The target is an ArsR-type helix-turn-helix domain protein from the Parcubacteria group.

Target sequence: MNKFGRGIGSAPRYRIVEALFSGPKTVGELAEKTKQSQPLVSQHLRVLKETGLAQDERRGQEVLYTLNTEHTIRLLKRLSEELRQKKKRKA

Starting binder, a 76-residue minibinder: SSEKKKLKKILKELRKLKKELKSGKKVKSEKVIRALIAAALMLLGGDFSDDDAEKVLEAALEIIDLFMESKSSSSQ

Modelled complex:
């Protein structure tokens, strides 16, 4: 099963990531901004957390979600290495 | 073709951002992070040629290197 496709592959999930570009947000704020129900947003956030593209932080009684820069960088480096190996064999 | 147009836009943005970082222009961390995440989303969500993916990844990795150097050499 393709973990990366589960993290990013749907348009509703991409809208949640876009909403997080403007800063940390709660599930309620994400639901309002993306026009999705809170249960659906929570489900998408769980998947984004499993892939490492999002993370959460408690702030008093609220949970704020943010994008995970460090893991995104690691992912880009891994994809580059995989592509580089693939192209070496093709040559 | 819509995916290829998006990829070209991301590549153009990454290359512009790279030039800004190399010139010593002040670039907000959020701008860099957005560009890197946009690149990751596009590459994971689409079926692109190896050559197109390589161009985006090369630009992204150069930005990562420049961004990391800027952070470590900055006093704050």
């Amino acid at each position: 099963m393709n973990k990366f496709g589960r993290g990013i592959g749907s348009a509703p999930r991409y809208r949640i990531v876009e909403a997080l570009f403007s800063g940390p947000k709660t599930v309620g704020e994400l639901a309002e901004k993306t026009k999705q129900s809170q249960p659906l947003v929570s489900q998408h956030l769980r998947v984004l957390k499993e892939t490492g593209l999002a993370q959460d932080e408690r702030r008093g009684q609220e949970v704020l979600y943010t994008l995970n820069t460090e893991h995104t960088i690691r992912l880009l480096k891994r994809l580059s290495e995989e592509l580089r190996q693939k192209k070496k064999r093709k040559a | 073709s819509s995916e290829k147009k998006k990829l070209k836009k991301i590549l153009k943005e990454l290359r512009k951002l790279k030039k800004e970082l190399k010139s010593g222009k002040k670039v907000k961390s959020e701008k860099v992070i957005r560009a890197l995440i946009a690149a990751a989303l596009m590459l994971l969500g689409g079926d692109f040629s190896d050559d197109d993916a390589e161009k985006v990844l090369e630009a992204a990795l150069e930005i990562i290197d420049l961004f990391m150097e800027s952070k470590s050499s900055s006093s704050q």

The site is mostly helical, with Tyr14, Val17 and Phe21 on one side and Leu76, Leu79 and Leu83 on the other. The binder faces it with its second and third helices. All structures and binding changes here are computed, not measured in the lab.

Each mutant is made from the best design so far, called the baseline. Replaced residues always belong to the binder, and the residues they contact belong to the target.

## Mutant 1

Ile37 to Phe renders the binder much stickier in the prediction. In helix 2, isoleucine touches Phe21, Leu67 and Thr72. Phenylalanine keeps these and also reaches Val17, Leu53 and Thr69, so the larger ring probably fills this mostly nonpolar pocket better. Nearby, binder Arg34 gains a salt bridge to Glu18. This becomes the baseline.

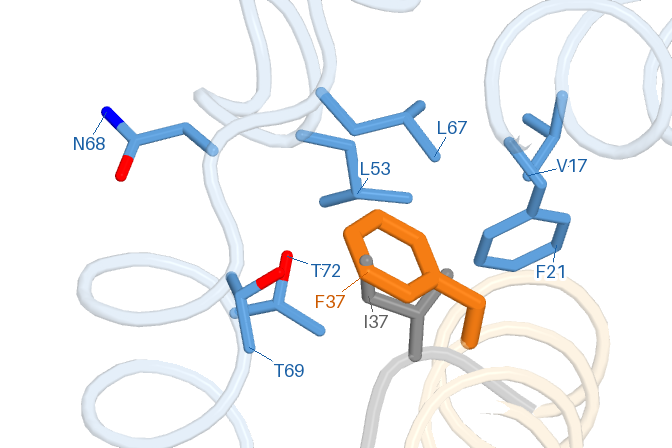
Ile37 to Phe among Val17, Phe21, Leu53 and Leu67, with the old side chain gray, the new one orange and target residues blue. The close-ups each come from a single predicted structure, whose polar contacts are dashed; the description keeps to bonds found in a majority of the models.

## Mutant 2

With Ile33 to Leu, Arg34 to His, Asp50 to Phe and Ala53 to Val, binding is predicted to be looser. Leu33 loses Phe21, while Val53 gains packing against Leu83. His34 hydrogen-bonds to Tyr14 and Glu18, but the salt bridges from Arg34 to Glu18 and Asp50 to Lys86 disappear, which may outweigh the gains.

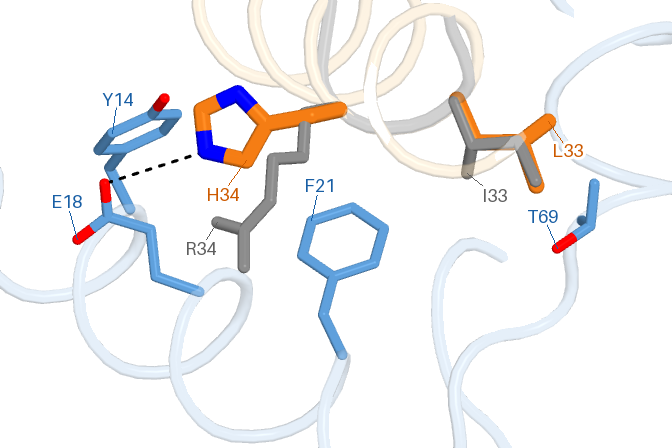
Arg34 to His and Ile33 to Leu beside Tyr14, Glu18, Phe21 and Thr69.

## Mutant 3

Glu58 to Asp is probably a neutral change, according to the model. This helix 3 glutamate has no lasting target contact, and aspartate only grazes Arg84. The baseline stays.

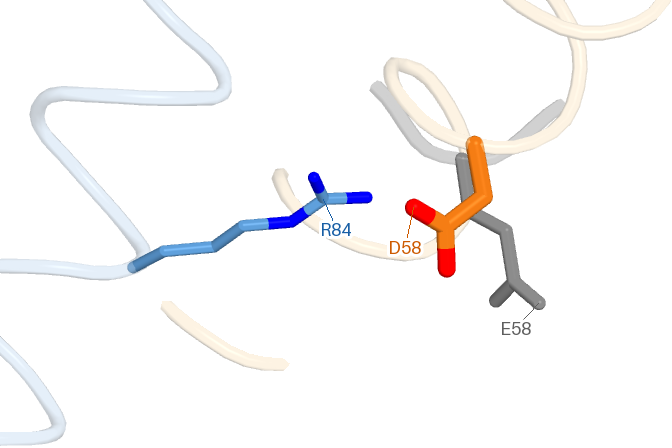
Glu58 to Asp near Arg84.

## Mutant 4

Modelling Arg34 to Lys, Leu43 to Phe, Ala53 to Gly and Ala60 to Gln suggests much poorer binding. Phe43 reaches Leu83 and Gln60 hydrogen-bonds to Ser80, but Lys34 lacks the Glu18 salt bridge. The binder shifts, and its Phe37 leaves Leu53, Leu67 and Thr69. The new contacts apparently cannot make up for disturbing that pocket.

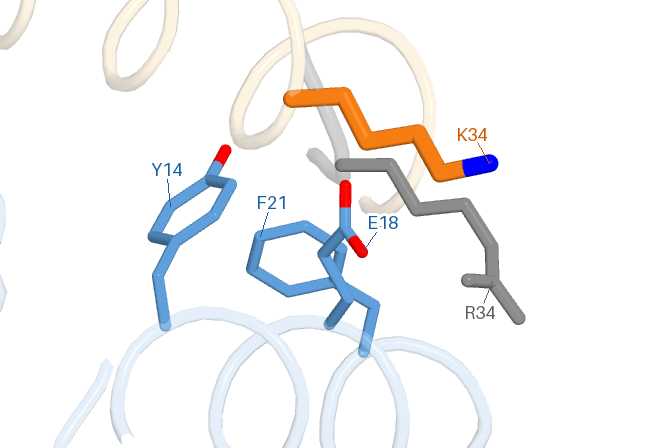
Arg34 to Lys beside Tyr14, Glu18 and Phe21.

## Mutant 5

Ile33 to Leu, Ala38 to Arg, Asp50 to Asn and Leu57 to Gln give predicted binding far inferior to the baseline's. Leu33 keeps the old contacts and Arg38 leans on Tyr14, so helix 3 is the likelier source. There, uncharged Asn50 loses Leu83 and the Lys86 salt bridge, and polar Gln57 exchanges Leu76, Leu79 and Ser80 for Leu83.

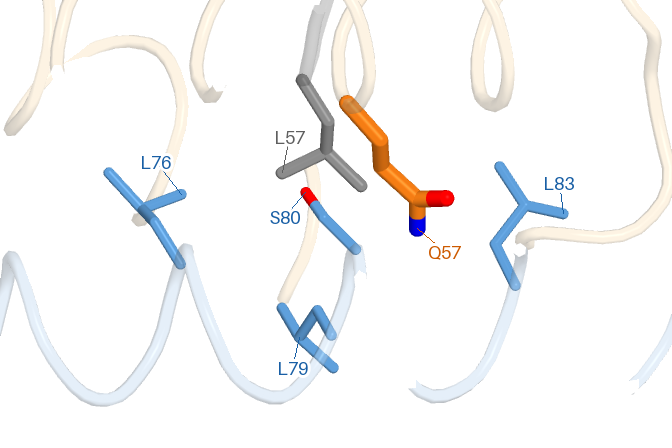
Leu57 to Gln beside Leu76, Leu79, Ser80 and Leu83.

## Mutant 6

Ile33 to Glu and Gly45 to Gln make the binder stickier in the model. Glutamate lies against Phe21 and Thr69 as isoleucine did. Gly45 only brushes Gly5 and Arg6, whereas glutamine hydrogen-bonds to Arg13. That bond is a plausible cause, though neither replacement is tested alone. Both enter the baseline.

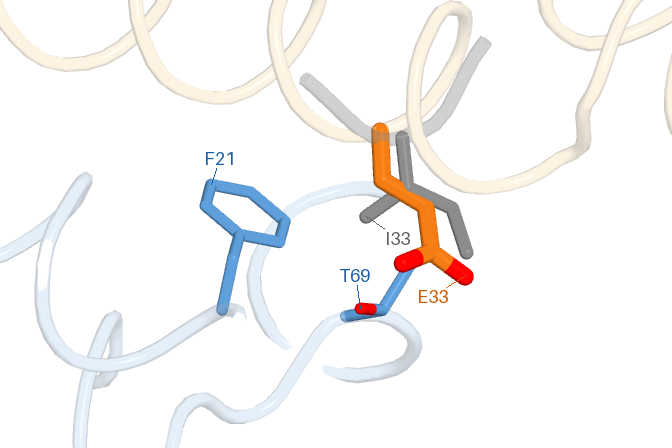
Ile33 to Glu beside Phe21 and Thr69.

## Mutant 7

Glu13 to Arg, Lys31 to Leu, Leu41 to Ile and Met68 to Asn leave predicted binding on par with the baseline. Ile41 loses the target's Arg13 but still covers Tyr14, Val17 and Leu53, suggesting that this patch accepts a similar hydrophobic side chain. The other positions give up peripheral contacts with Phe4 and Ile73. None is kept.

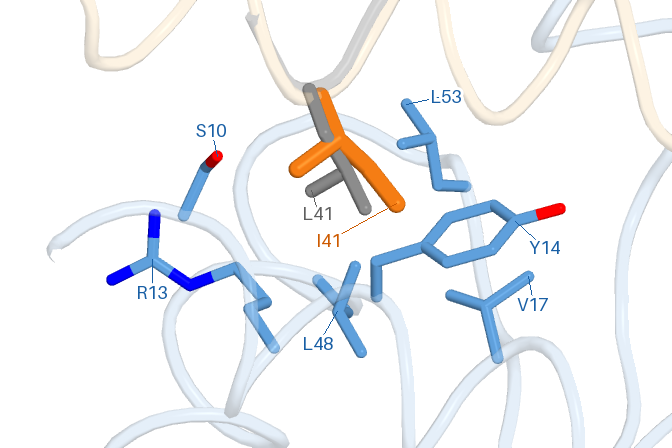
Leu41 to Ile among Arg13, Tyr14, Val17 and Leu53.

## Mutant 8

Ile10 to Trp with Leu57 to Gln is predicted to give a much worse binder. Trp10, in helix 1, merely skims Phe4. Gln57 hydrogen-bonds to the Leu79 backbone and reaches Leu83, but loses Leu76, as does binder Leu61. Both mutants carrying Gln57 fare badly, which hints that this leucine-rich surface prefers a nonpolar partner.

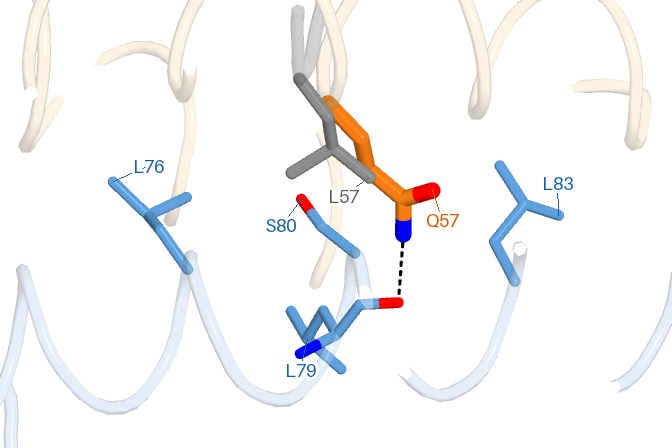
Leu57 to Gln against Leu76, Leu79, Ser80 and Leu83.

## Mutant 9

The calculation for Leu14 to Phe, Glu33 to Asp, Arg34 to Pro and Gln45 to Gly suggests poorer binding. Phe14 loses Phe4, the shorter Asp33 loses Thr69, and the links to Glu18 and Arg13 vanish with Arg34 and Gln45. Proline may also strain helix 2. Any of these could contribute.

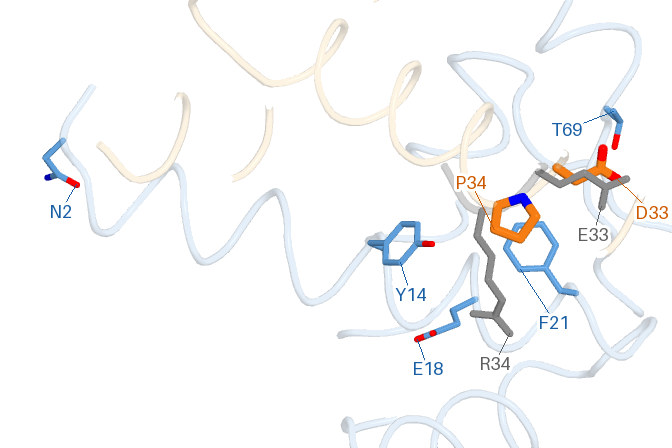
Arg34 to Pro and Glu33 to Asp near Glu18, Phe21 and Thr69.

## Mutant 10

Set against the baseline, Lys16 to Val, Arg34 to Glu, Ala35 to Asn and Leu41 to Arg give far inferior computed binding. Val16 removes a like charge near Lys3, but Glu34 and Asn35 lose their target contacts and the binder moves. Arg41 takes over the Glu18 salt bridge while abandoning Tyr14, Val17 and Leu53. An ion pair seems a poor substitute for that hydrophobic packing.

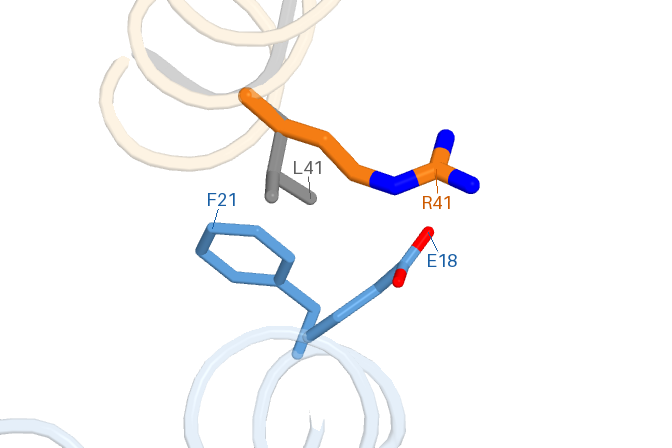
Leu41 to Arg near Glu18 and Phe21, with the old binder laid onto the new pose.

## Mutant 11

Lys6 to Thr leaves the modelled binder no more or less sticky. This helix 1 position only trades a faint contact with Gly7 for one with Ile8. The baseline stays.

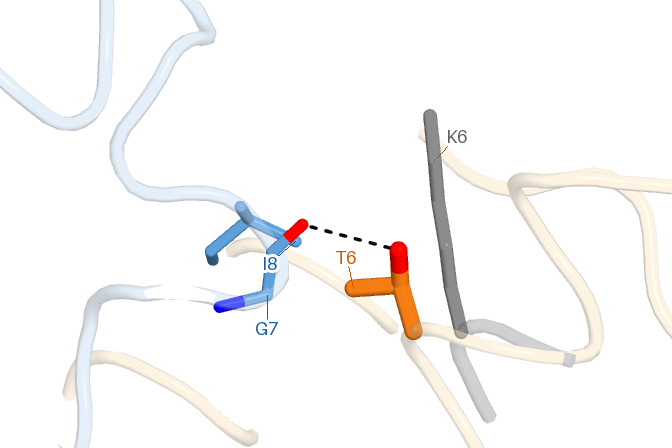
Lys6 to Thr near Gly7 and Ile8.

## Mutant 12

With Lys28 to Glu, predicted binding is level with the baseline. Neither side chain engages the target from this loop, which probably explains why reversing the charge matters so little. It is not kept.

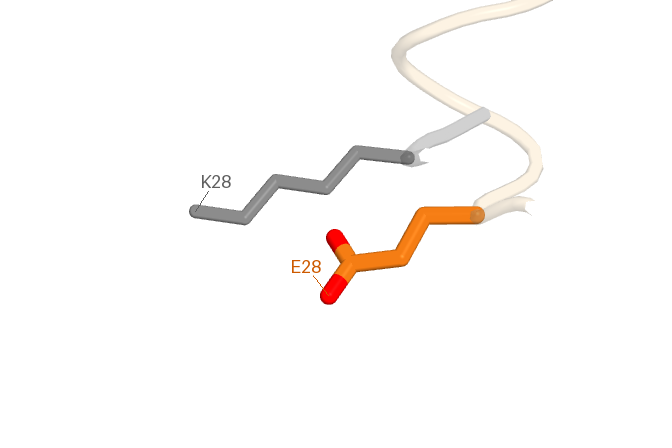
Lys28 to Glu, with no target residue close enough to draw.

## Mutant 13

Leu36 to Gln with Phe37 to Asn is expected to make a much worse binder. The model can no longer place it reliably, so the new contacts are unknown. Leu36 normally covers Ile73 and Leu76 while Phe37 fills its pocket, and polar amides presumably suit these greasy surfaces poorly.

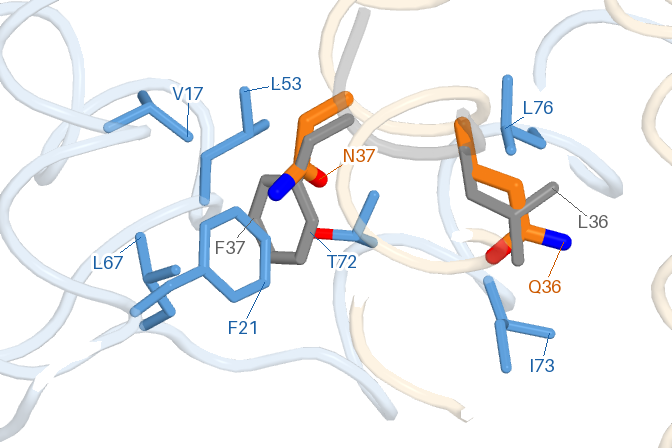
Phe37 to Asn and Leu36 to Gln, laid onto the earlier pose near Phe21, Leu67, Ile73 and Leu76.

## Mutant 14

Modelling Ile10 to Val, Glu30 to Phe, Lys31 to Asn and Ala53 to Pro points to much poorer binding. Positions 10 and 31 have little target contact, and Phe30 rests on Phe21 as glutamate did. Binder Asp50, however, loses both Leu83 and Lys86. Proline, which lacks a backbone hydrogen-bond donor, may distort helix 3 one turn away.

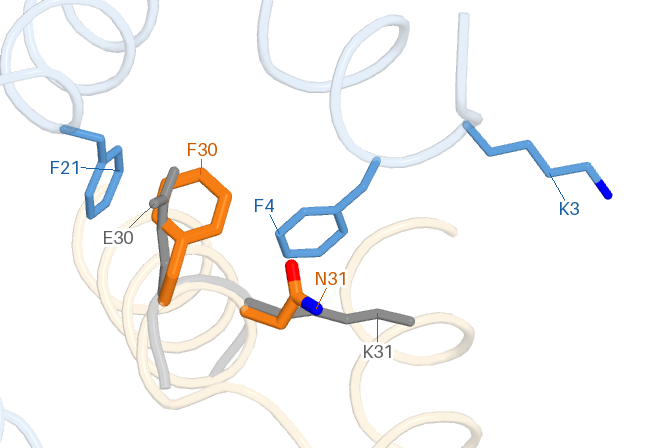
Glu30 to Phe and Lys31 to Asn near Lys3, Phe4 and Phe21.

## Mutant 15

Glu33 to Phe, Leu36 to His, Phe37 to Gly and Asp50 to Met are predicted to bind far more weakly than the baseline. Again no dependable placement emerges. Glycine leaves no side chain for the Phe37 pocket and methionine cannot form the Lys86 salt bridge, but the individual costs cannot be separated.

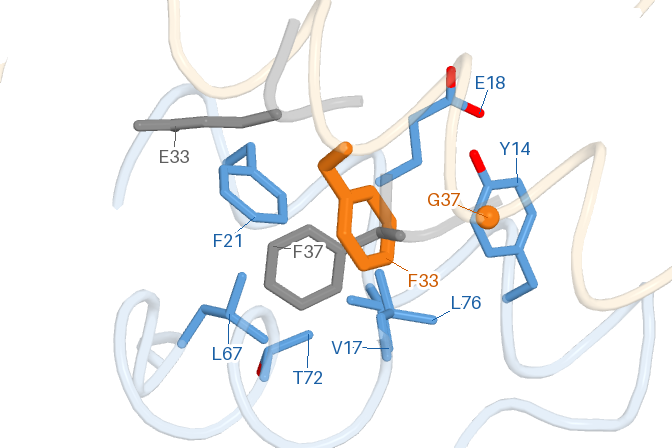
Glu33 to Phe and Phe37 to Gly near Val17, Phe21, Leu67 and Thr72.

## Mutant 16

Lys6 to Arg, Gln45 to Asp, Ala53 to Lys and Ser74 to Leu render the binder stickier in the prediction. Asp45 turns the hydrogen bond with Arg13 into a salt bridge. Arg6 and Lys53 only graze the target and Leu74 makes no lasting contact, so the charge pair is the likeliest, though unproven, explanation. All four enter the baseline.

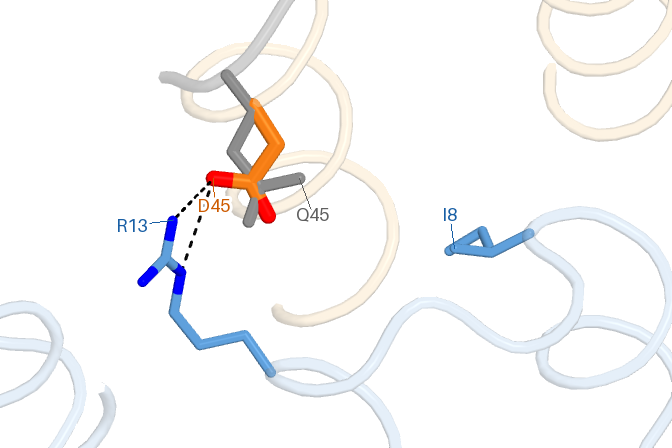
Gln45 to Asp beside Ile8 and Arg13.

## Mutant 17

With Glu33 to Trp, the binder is predicted to be looser. Tryptophan keeps Phe21 and Thr69 and adds Ile73, but binder Leu36 loses its own contact with Ile73. The bulky ring may displace a neighbour instead of filling empty space. Glutamate stays.

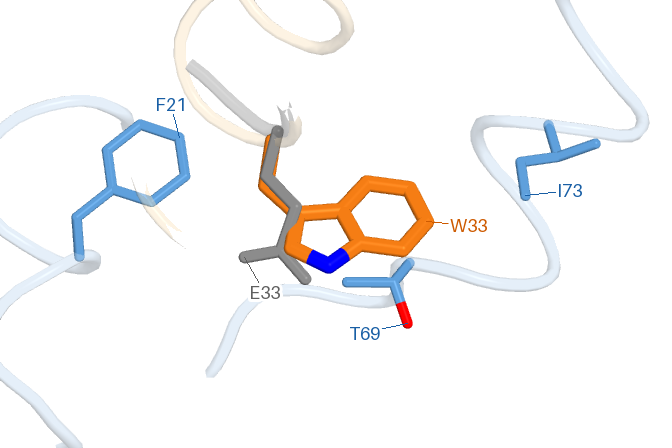
Glu33 to Trp beside Phe21, Thr69 and Ile73.

## What the target wants

The best design is mutant 16, which carries Arg6, Glu33, Phe37, Asp45, Lys53 and Leu74. It is predicted to bind far better than the start, with a confidently modelled interface.

Final sequence: SSEKKRLKKILKELRKLKKELKSGKKVKSEKVERALFAAALMLLDGDFSDDDKEKVLEAALEIIDLFMESKSSLSQ

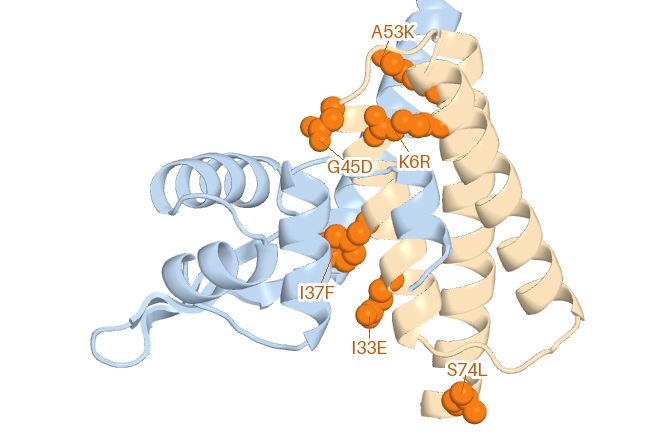
The final complex, with the target pale blue, the binder pale orange and side chains that differ from the start as orange spheres.

The predictions favor a hydrophobic centre. The clearest evidence is for phenylalanine at binder position 37, in the pocket lined by the target's Val17, Phe21, Leu53 and Leu67. Around it, they favor aliphatic side chains at 36 against Ile73 and Leu76, at 41 against Tyr14 and Val17, and at 57 against Leu76 and Leu79. Binder Leu44, Leu61 and Ile64 extend this surface but are never varied.

At the edges, they favor complementary charges: binder Arg34 with Glu18, Asp45 with Arg13, and Asp50 with Lys86. Support for these comes from combined replacements, and the pairing of binder Glu54 with Lys87 is untested.

The predictions argue against polar residues in the hydrophobic centre, proline in the contacting helices and tryptophan at 33. Single replacements at binder positions 6, 28 and 58, which have little or no target contact, make no appreciable difference.